# Binder design against an Elizabethkingia head decoration protein

The target is the head decoration protein from Elizabethkingia.

Target sequence: MKQINSNYEAGRQIVVFDEIVTTLPGGAHVERGGAIARFTDGILPAGTAIVKDDADLYQVLAADATAFDDVVGLTSHDVAIDDFPLVAVVTGGTFRVDAVPAFEKTHVVDIKKAVPTLISH

Starting minibinder sequence: SSEEYKREILDEIHIIIAEIRNILRQKKIKDEKLKERIRREVREIIQMLRAGGLSEEELEELRRMVRELLKILEKAQ

Backbone model:
Amino acid sequence: MKQINSNYEAGRQIVVFDEIVTTLPGGAHVERGGAIARFTDGILPAGTAIVKDDADLYQVLAADATAFDDVVGLTSHDVAIDDFPLVAVVTGGTFRVDAVPAFEKTHVVDIKKAVPTLISH
Amino acid sequence: SSEEYKREILDEIHIIIAEIRNILRQKKIKDEKLKERIRREVREIIQMLRAGGLSEEELEELRRMVRELLKILEKAQ
């Protein structure tokens, strides 16, 4: 089931979140390299896992990741991959497992362990 | 074209930086002075990329630099 808020009436977007409760304050600037390594169509899709880093630039979770303890949340919207995309990151809320990218869907249990304020259906 | 070539170099630099930062995050490197040096060098390179306006030659030099940093990290793992 898709949920659409009023700012999407002109076009349809895949709904990932049924409820957004908390977000990373100010969003995250995300490094381009990790995004283009995973997504070749120029779009960073909603529901992509974002990893904490010790710099002012966050990372997209690598497609060969085996450790998830640094995951801070999932992106809320599809975003064009420019050189340093700024994305909204959901740290708490309810999301649809079937709507997130394939890698995150496969690892939803580990992601929920890292971010226990995310609830999946 | 020259712009397409510069984009290819730029994308490679970004991919290598992402790999360097992934290695540093994985805690497989014990040499803290090496990690801090590489973090600083990568941060400087990222700032140059954000400022933009780099020539083809400057981008080729940055690509060489990040390739060397990655080699250093791979040997230190």

All structures and binding effects described here are computed predictions, not laboratory measurements.

## The first helix near the target's Arg32 and Phe84

Step 1 is Arg7Val. Binder Arg7 forms a salt bridge with target Asp83 and lies near the like charge of target Arg32. The takeaway is that predicted binding deteriorates sharply. No reliable pose emerges, suggesting that the bridge matters more than the nearby repulsion. The starting design remains the template, the best design so far.

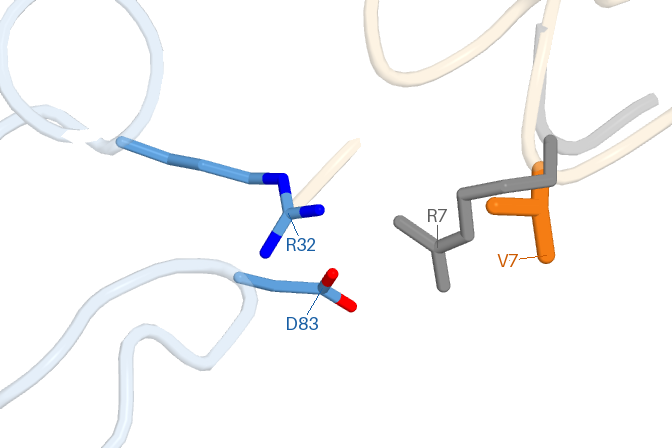
Arg7Val beside target Arg32 and Asp83, with the old side chain gray, the new one orange and target residues blue. Here and below, any dashes link polar atoms that lie close in one sampled model; the text follows the consensus of the predictions, so the two can differ.

Step 2 is His14Tyr/Ile20Ala. Binder His14 rests against target Arg32 and Phe84, while Ile20 makes no lasting contact. For this pair, predicted binding is much higher, and it becomes the template. Tyr14 keeps both neighbors and also packs against and hydrogen-bonds to target Asp83. The larger ring plausibly fills the site better, though Ala20, still out of contact, could contribute indirectly.

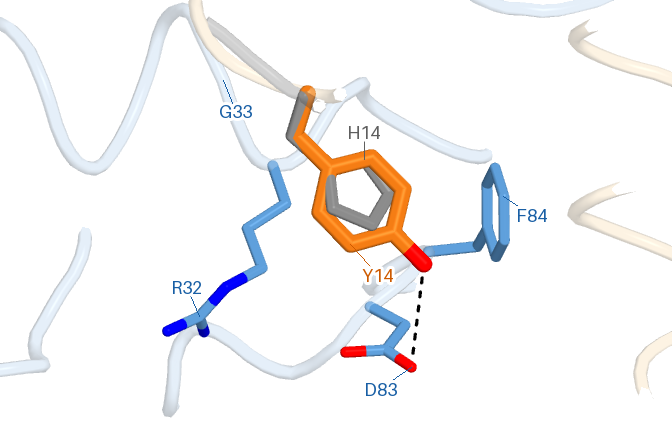
His14Tyr with target Arg32, Asp83 and Phe84.

Step 3 is Asp11Asn. Binder Asp11 pairs with target Arg32 and touches Ile36. Computationally, the variant binds far less favorably than the template. Asn11 still touches Ile36, but the salt bridge becomes a hydrogen bond, and binder Tyr14 loses its bond to target Asp83. Since the shape hardly changes, the missing charge is the likely cause.

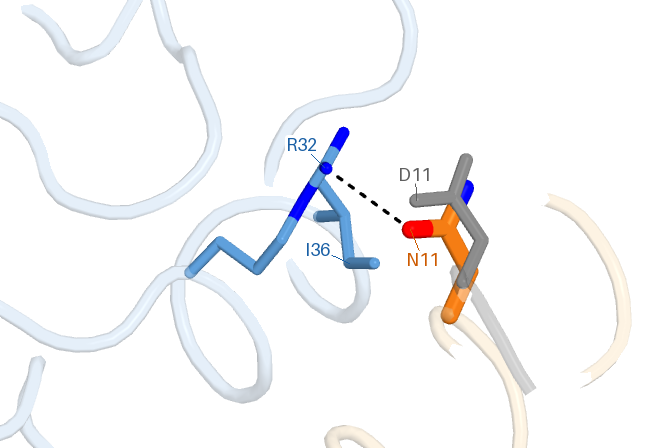
Asp11Asn with target Arg32 and Ile36.

Step 4 is Tyr14Phe/Ile15Leu. Binder Tyr14 contacts target Arg32, Asp83 and Phe84, and Ile15 touches target Ile36. Modelled in complex, the variant is a stronger binder, and both changes enter the template. Phe14 keeps the packing without the hydrogen bond, so the hydroxyl appears dispensable. Leu15 adds target Ala37, and binder Arg21 gains a bond to the target's Tyr58 backbone. Either change could explain the gain.

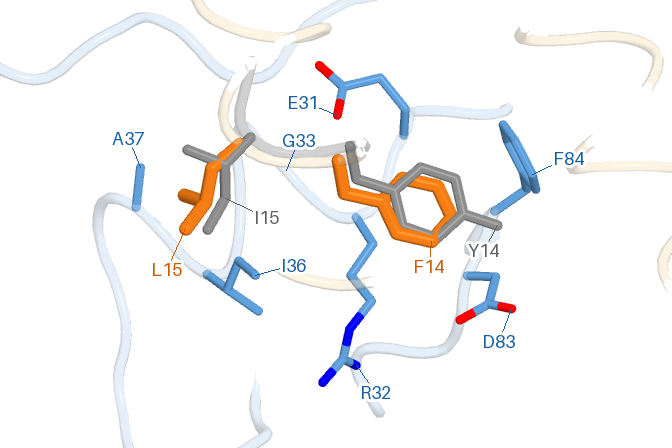
Tyr14Phe/Ile15Leu with target Arg32, Ile36, Ala37, Asp83 and Phe84.

Step 5 is Phe14Leu/Ile46Val. Binder Phe14 covers target Arg32, Asp83 and Phe84; Ile46, on the second helix, meets target Leu57 and Phe84. Predicted affinity is far lower than the template's. Leu14 loses Asp83, and Val46 trades Leu57 for target Glu31. Shrinking two side chains around Phe84 may loosen the packing, but their effects are not separated here.

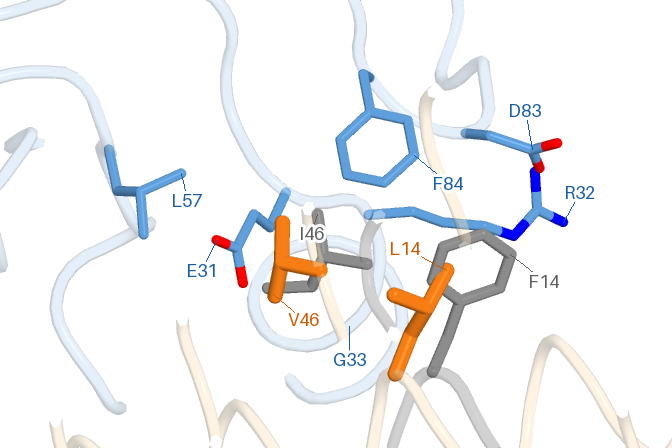
Phe14Leu/Ile46Val with target Glu31, Arg32, Leu57, Asp83 and Phe84.

## The target's acidic residues and the surface around Gly33

Step 6 is Arg7Lys/Arg25His. Binder Arg7 bridges to target Asp83, while Arg25 lies against target Val51 and bridges to Asp70. Set against the template, the variant's predicted binding is far inferior. Lys7 stays near target Arg32 without its bridge, and His25 merely touches target Asp53 and Asp70. Losing both ion pairs probably outweighs small contacts gained elsewhere.

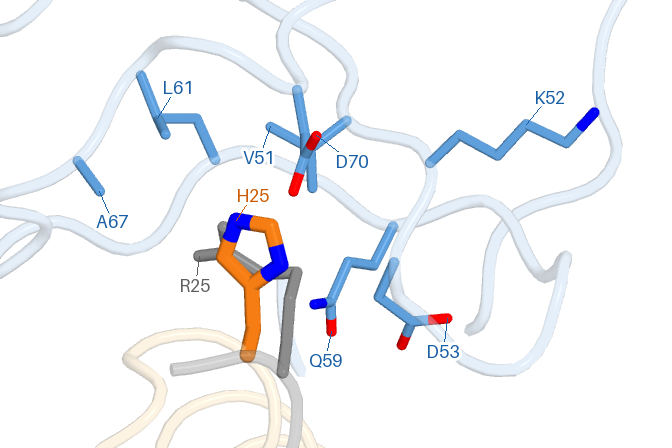
Arg25His with target Val51, Asp53 and Asp70.

Step 7 is Arg25Lys/Arg50Ile. Binder Arg25 contacts target Val51 and Asp70, and in this template Arg50 leans on target Phe84. The upshot is a steep fall in predicted binding. The model cannot place the binder with confidence. Lysine keeps the charge but lacks arginine's broad hydrogen-bonding tip, and isoleucine lacks its charge and reach; either could be responsible.

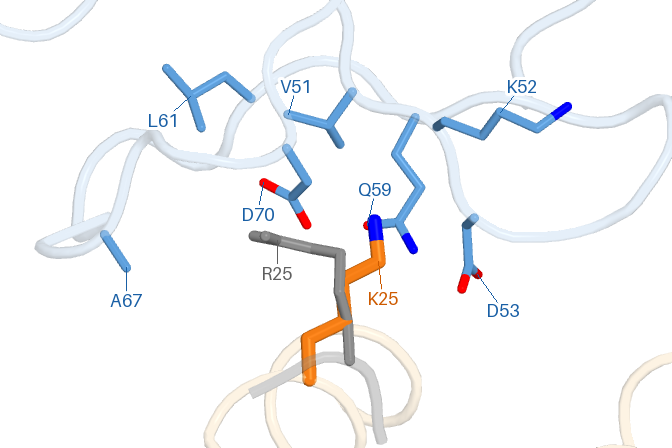
Arg25Lys laid onto the earlier design's pose, near target Val51, Asp53 and Asp70.

Step 8 is Arg7Lys/Arg21His. Binder Arg7 pairs with target Asp83. Arg21 bridges to target Glu31 and Asp53, bonds to the backbone of Leu57 and Tyr58, and packs against Leu57 and Gln59. For this pair, predicted binding is lower. Lys7 has no stable contact, while His21 hydrogen-bonds to Glu31 and touches Asp53. A shorter, mostly neutral histidine seems unable to reproduce the network, though Lys7 may share the cost.

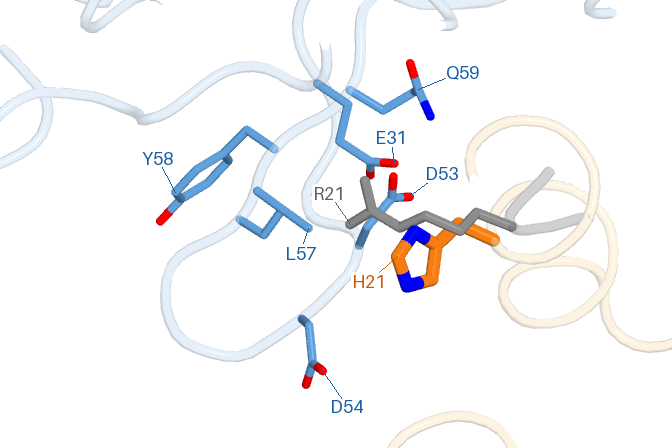
Arg21His with target Glu31, Asp53, Leu57, Tyr58 and Gln59.

Step 9 is Ala18Tyr/Arg25Glu. Binder Ala18 sits against target Gly33, and Arg25 reaches target Val51 and Asp70. Computationally, the variant compares very poorly with the template. Tyr18 spreads onto target Gly34 and Ala37, but Glu25 loses contact. A negative charge is probably unwelcome near Asp70, and the ring may crowd the interface.

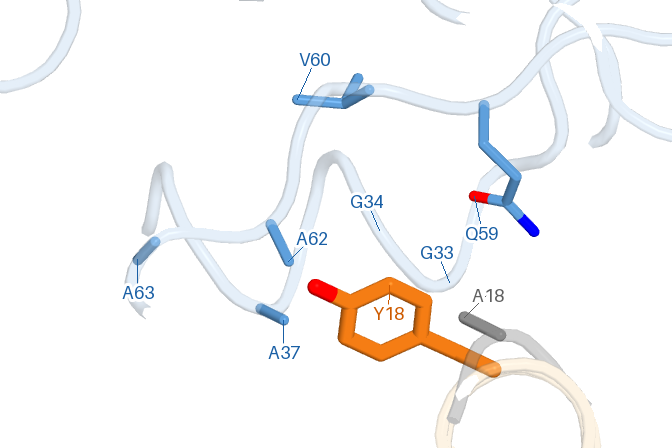
Ala18Tyr with target Gly33, Gly34 and Ala37.

## Contacts along both helices

Step 10 is Ile46Leu. Binder Ile46 packs against target Leu57 and Phe84. In the modelled complex, the variant seems to bind about as well, so the template stays. Leu46 keeps Phe84 and exchanges Leu57 for target Glu31, apparently an even trade between side chains of equal size.

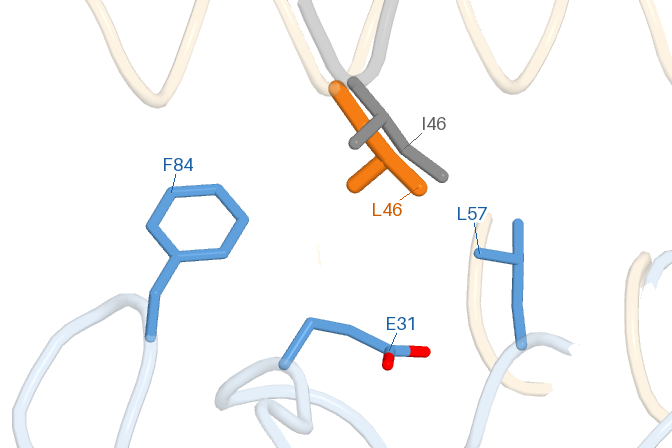
Ile46Leu with target Glu31, Leu57 and Phe84.

Step 11 is Leu15Met/Arg43Tyr. Binder Leu15 touches target Ile36 and Ala37, while Arg43 only grazes target Asp54. Predicted affinity is lower than the template's. Tyr43 finds target Ala55 and Leu57, and Met15 shifts to target Gly33 and Ala37. Both Met15 and binder Asp11 lose Ile36, and uncovering this hydrophobic side chain may explain the decline.

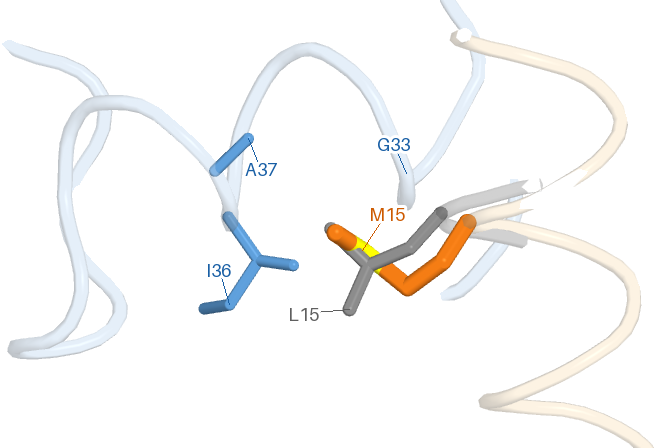
Leu15Met with target Gly33, Ile36 and Ala37.

Step 12 is Arg7Asn/Ala18Tyr. Binder Arg7 bridges to target Asp83, and Ala18 meets target Gly33. Against the template, predicted binding is much weaker. Tyr18 adds target Gly34, Ala37, Gln59 and Ala62, with backbone hydrogen bonds to Val60 and Ala62, while Asn7 loses contact. More contacts need not mean a better design: the lost bridge, the ring's bulk or both may outweigh them.

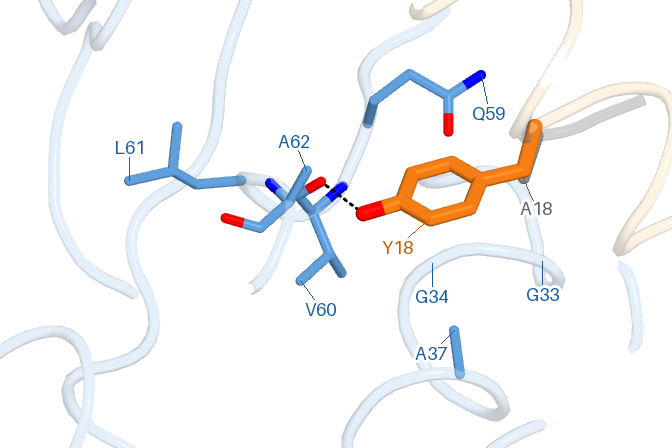
Ala18Tyr with target Gly33, Gly34, Ala37, Gln59, Val60 and Ala62.

Step 13 is Leu15Met/Leu49Val. Binder Leu15 lies on target Ile36 and Ala37, and Leu49 on target Phe84. The result is that predicted binding deteriorates greatly. Val49 keeps Phe84, but Met15 again leaves Ile36 for target Gly33, and binder Arg25 loses its bridge to target Asp70. The repeated shift points to methionine as a poor fit, although it is never tested alone.

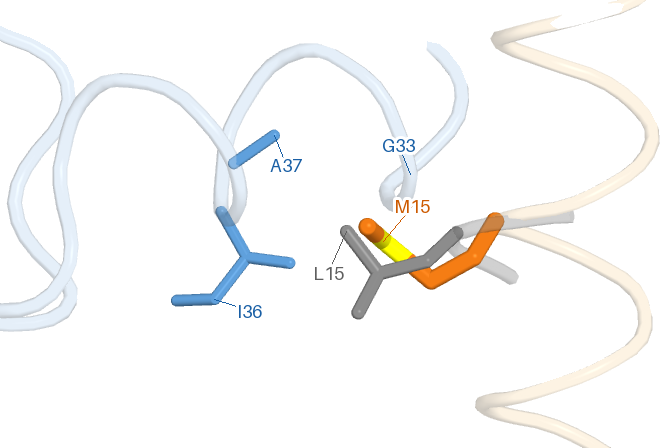
Leu15Met with target Gly33, Ile36 and Ala37.

Step 14 is Arg7Lys/Arg21Glu. Binder Arg7 pairs with target Asp83, and Arg21 with target Glu31 and Asp53. For this variant, predicted binding is far lower. No dependable pose is found. Glu21 would face two like charges, and repulsion probably compounds any cost of Lys7.

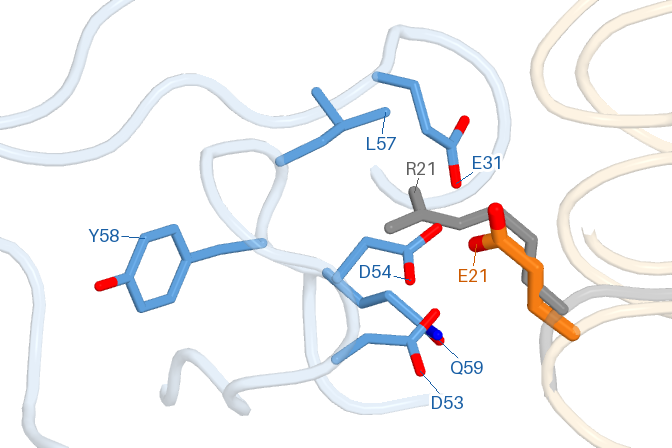
Arg21Glu laid onto the earlier design's pose, near target Glu31 and Asp53.

Step 15 is Arg43Ala. Binder Arg43 just brushes target Asp54. Computationally, the variant binds comparably to the template, which is retained. Ala43 makes no persistent contact, so this peripheral arginine appears to contribute little.

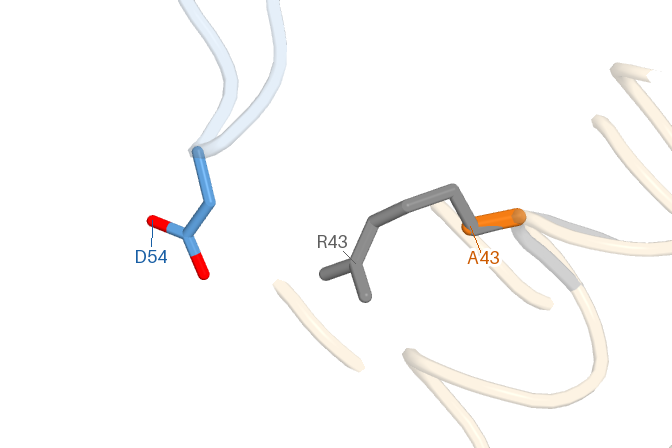
Arg43Ala with target Asp54.

Step 16 is Ile46Val alone. Binder Ile46 contacts target Leu57 and Phe84. Modelled with the target, the variant is a stronger binder and becomes the template. Val46 keeps both contacts. Binder Arg25 gains a bridge to target Asp53 and a bond to the Lys52 backbone, while binder Arg21 packs against target Glu31 and releases Tyr58 and Gln59. The smaller side chain may let the helices settle differently. This also implicates Phe14Leu, alone or in combination, in the loss at step 5.

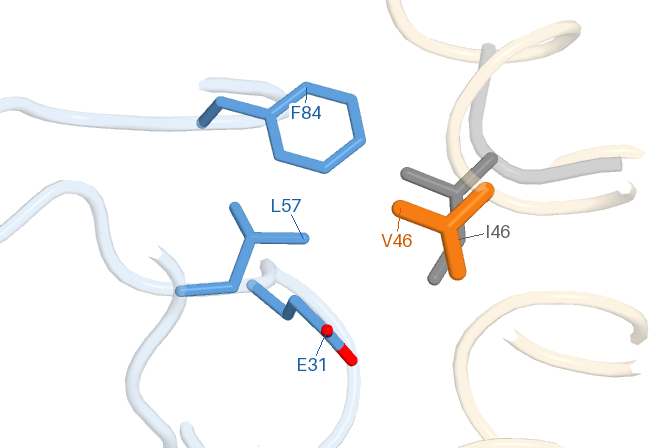
Ile46Val with target Glu31, Leu57 and Phe84.

Step 17 is Arg21Asn/Gln26His. Binder Arg21 bridges to target Glu31 and Asp53; Gln26 skims target Asp64, Thr66 and Ala67. Predicted affinity falls far below the template's. The binder has no credible pose. Short, neutral asparagine cannot form those bridges, making it the likelier cause, though His26 is not excluded.

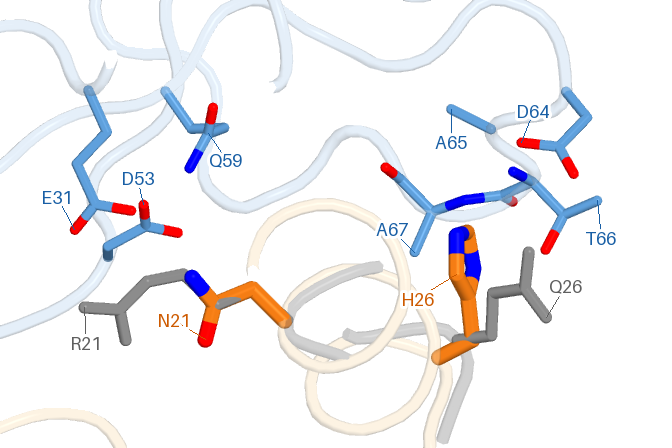
Arg21Asn/Gln26His with target Glu31, Asp53, Asp64, Thr66 and Ala67.

Step 18 is Arg50Ala. Binder Arg50 now bridges to target Asp56 and packs against Leu57 and Phe84. Set against the template, the variant's predicted binding is greatly inferior. Again the placement is unreliable. Alanine removes both the charge and the long side chain, and either may matter.

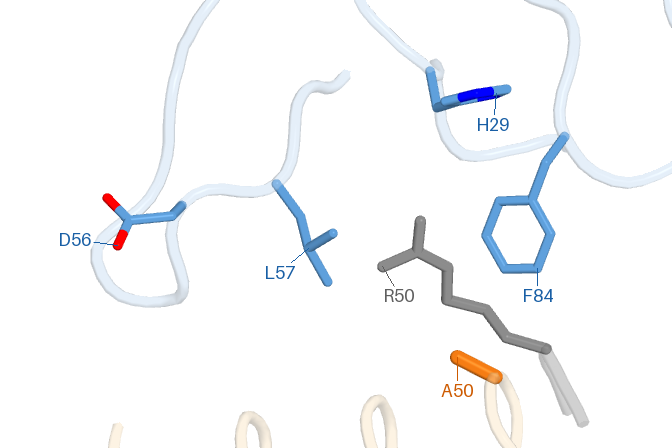
Arg50Ala with target Asp56, Leu57 and Phe84.

## The whole interface

The best design comes from step 16 and carries His14Phe/Ile15Leu/Ile20Ala/Ile46Val. It is predicted to bind far better than the starting design, with a confidently modelled interface.

Final sequence: SSEEYKREILDEIFLIIAEARNILRQKKIKDEKLKERIRREVREIVQMLRAGGLSEEELEELRRMVRELLKILEKAQ

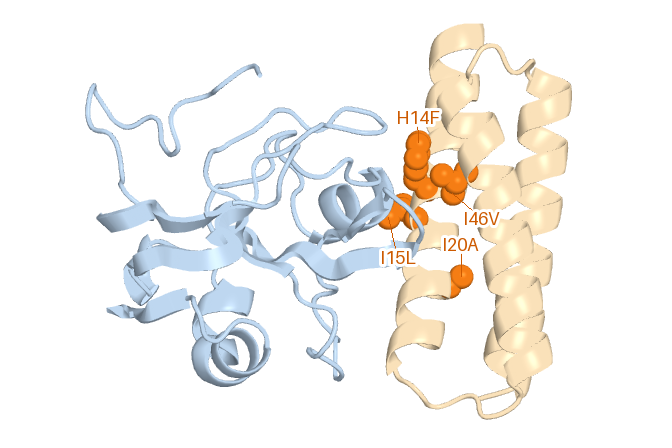
The final complex, with the target pale blue, the binder pale orange and side chains that differ from the start as orange spheres.

The predictions favor a binder that matches this target's charges. Binder Arg7 pairs with target Asp83, Asp11 with target Arg32, and Arg50 with target Asp56, and changing any one alone is very costly. They also favor binder Arg21 facing target Glu31 and Asp53, and Arg25 facing target Asp53 and Asp70, although these are only changed in pairs. Binder position 43, by contrast, tolerates alanine.

For packing, the predictions favor an aromatic ring at binder position 14 against target Arg32 and Phe84, leucine at 15 against target Ile36, and valine at 46 against target Leu57 and Phe84. The best design also keeps Ala18 against target Gly33 and Leu49 against target Phe84.

The predictions argue against neutralizing or reversing the main paired charges, or assuming that lysine can replace arginine. Leucine at binder position 14, methionine at 15 and tyrosine at 18 appear only in variants with weaker predicted binding, though always alongside another change.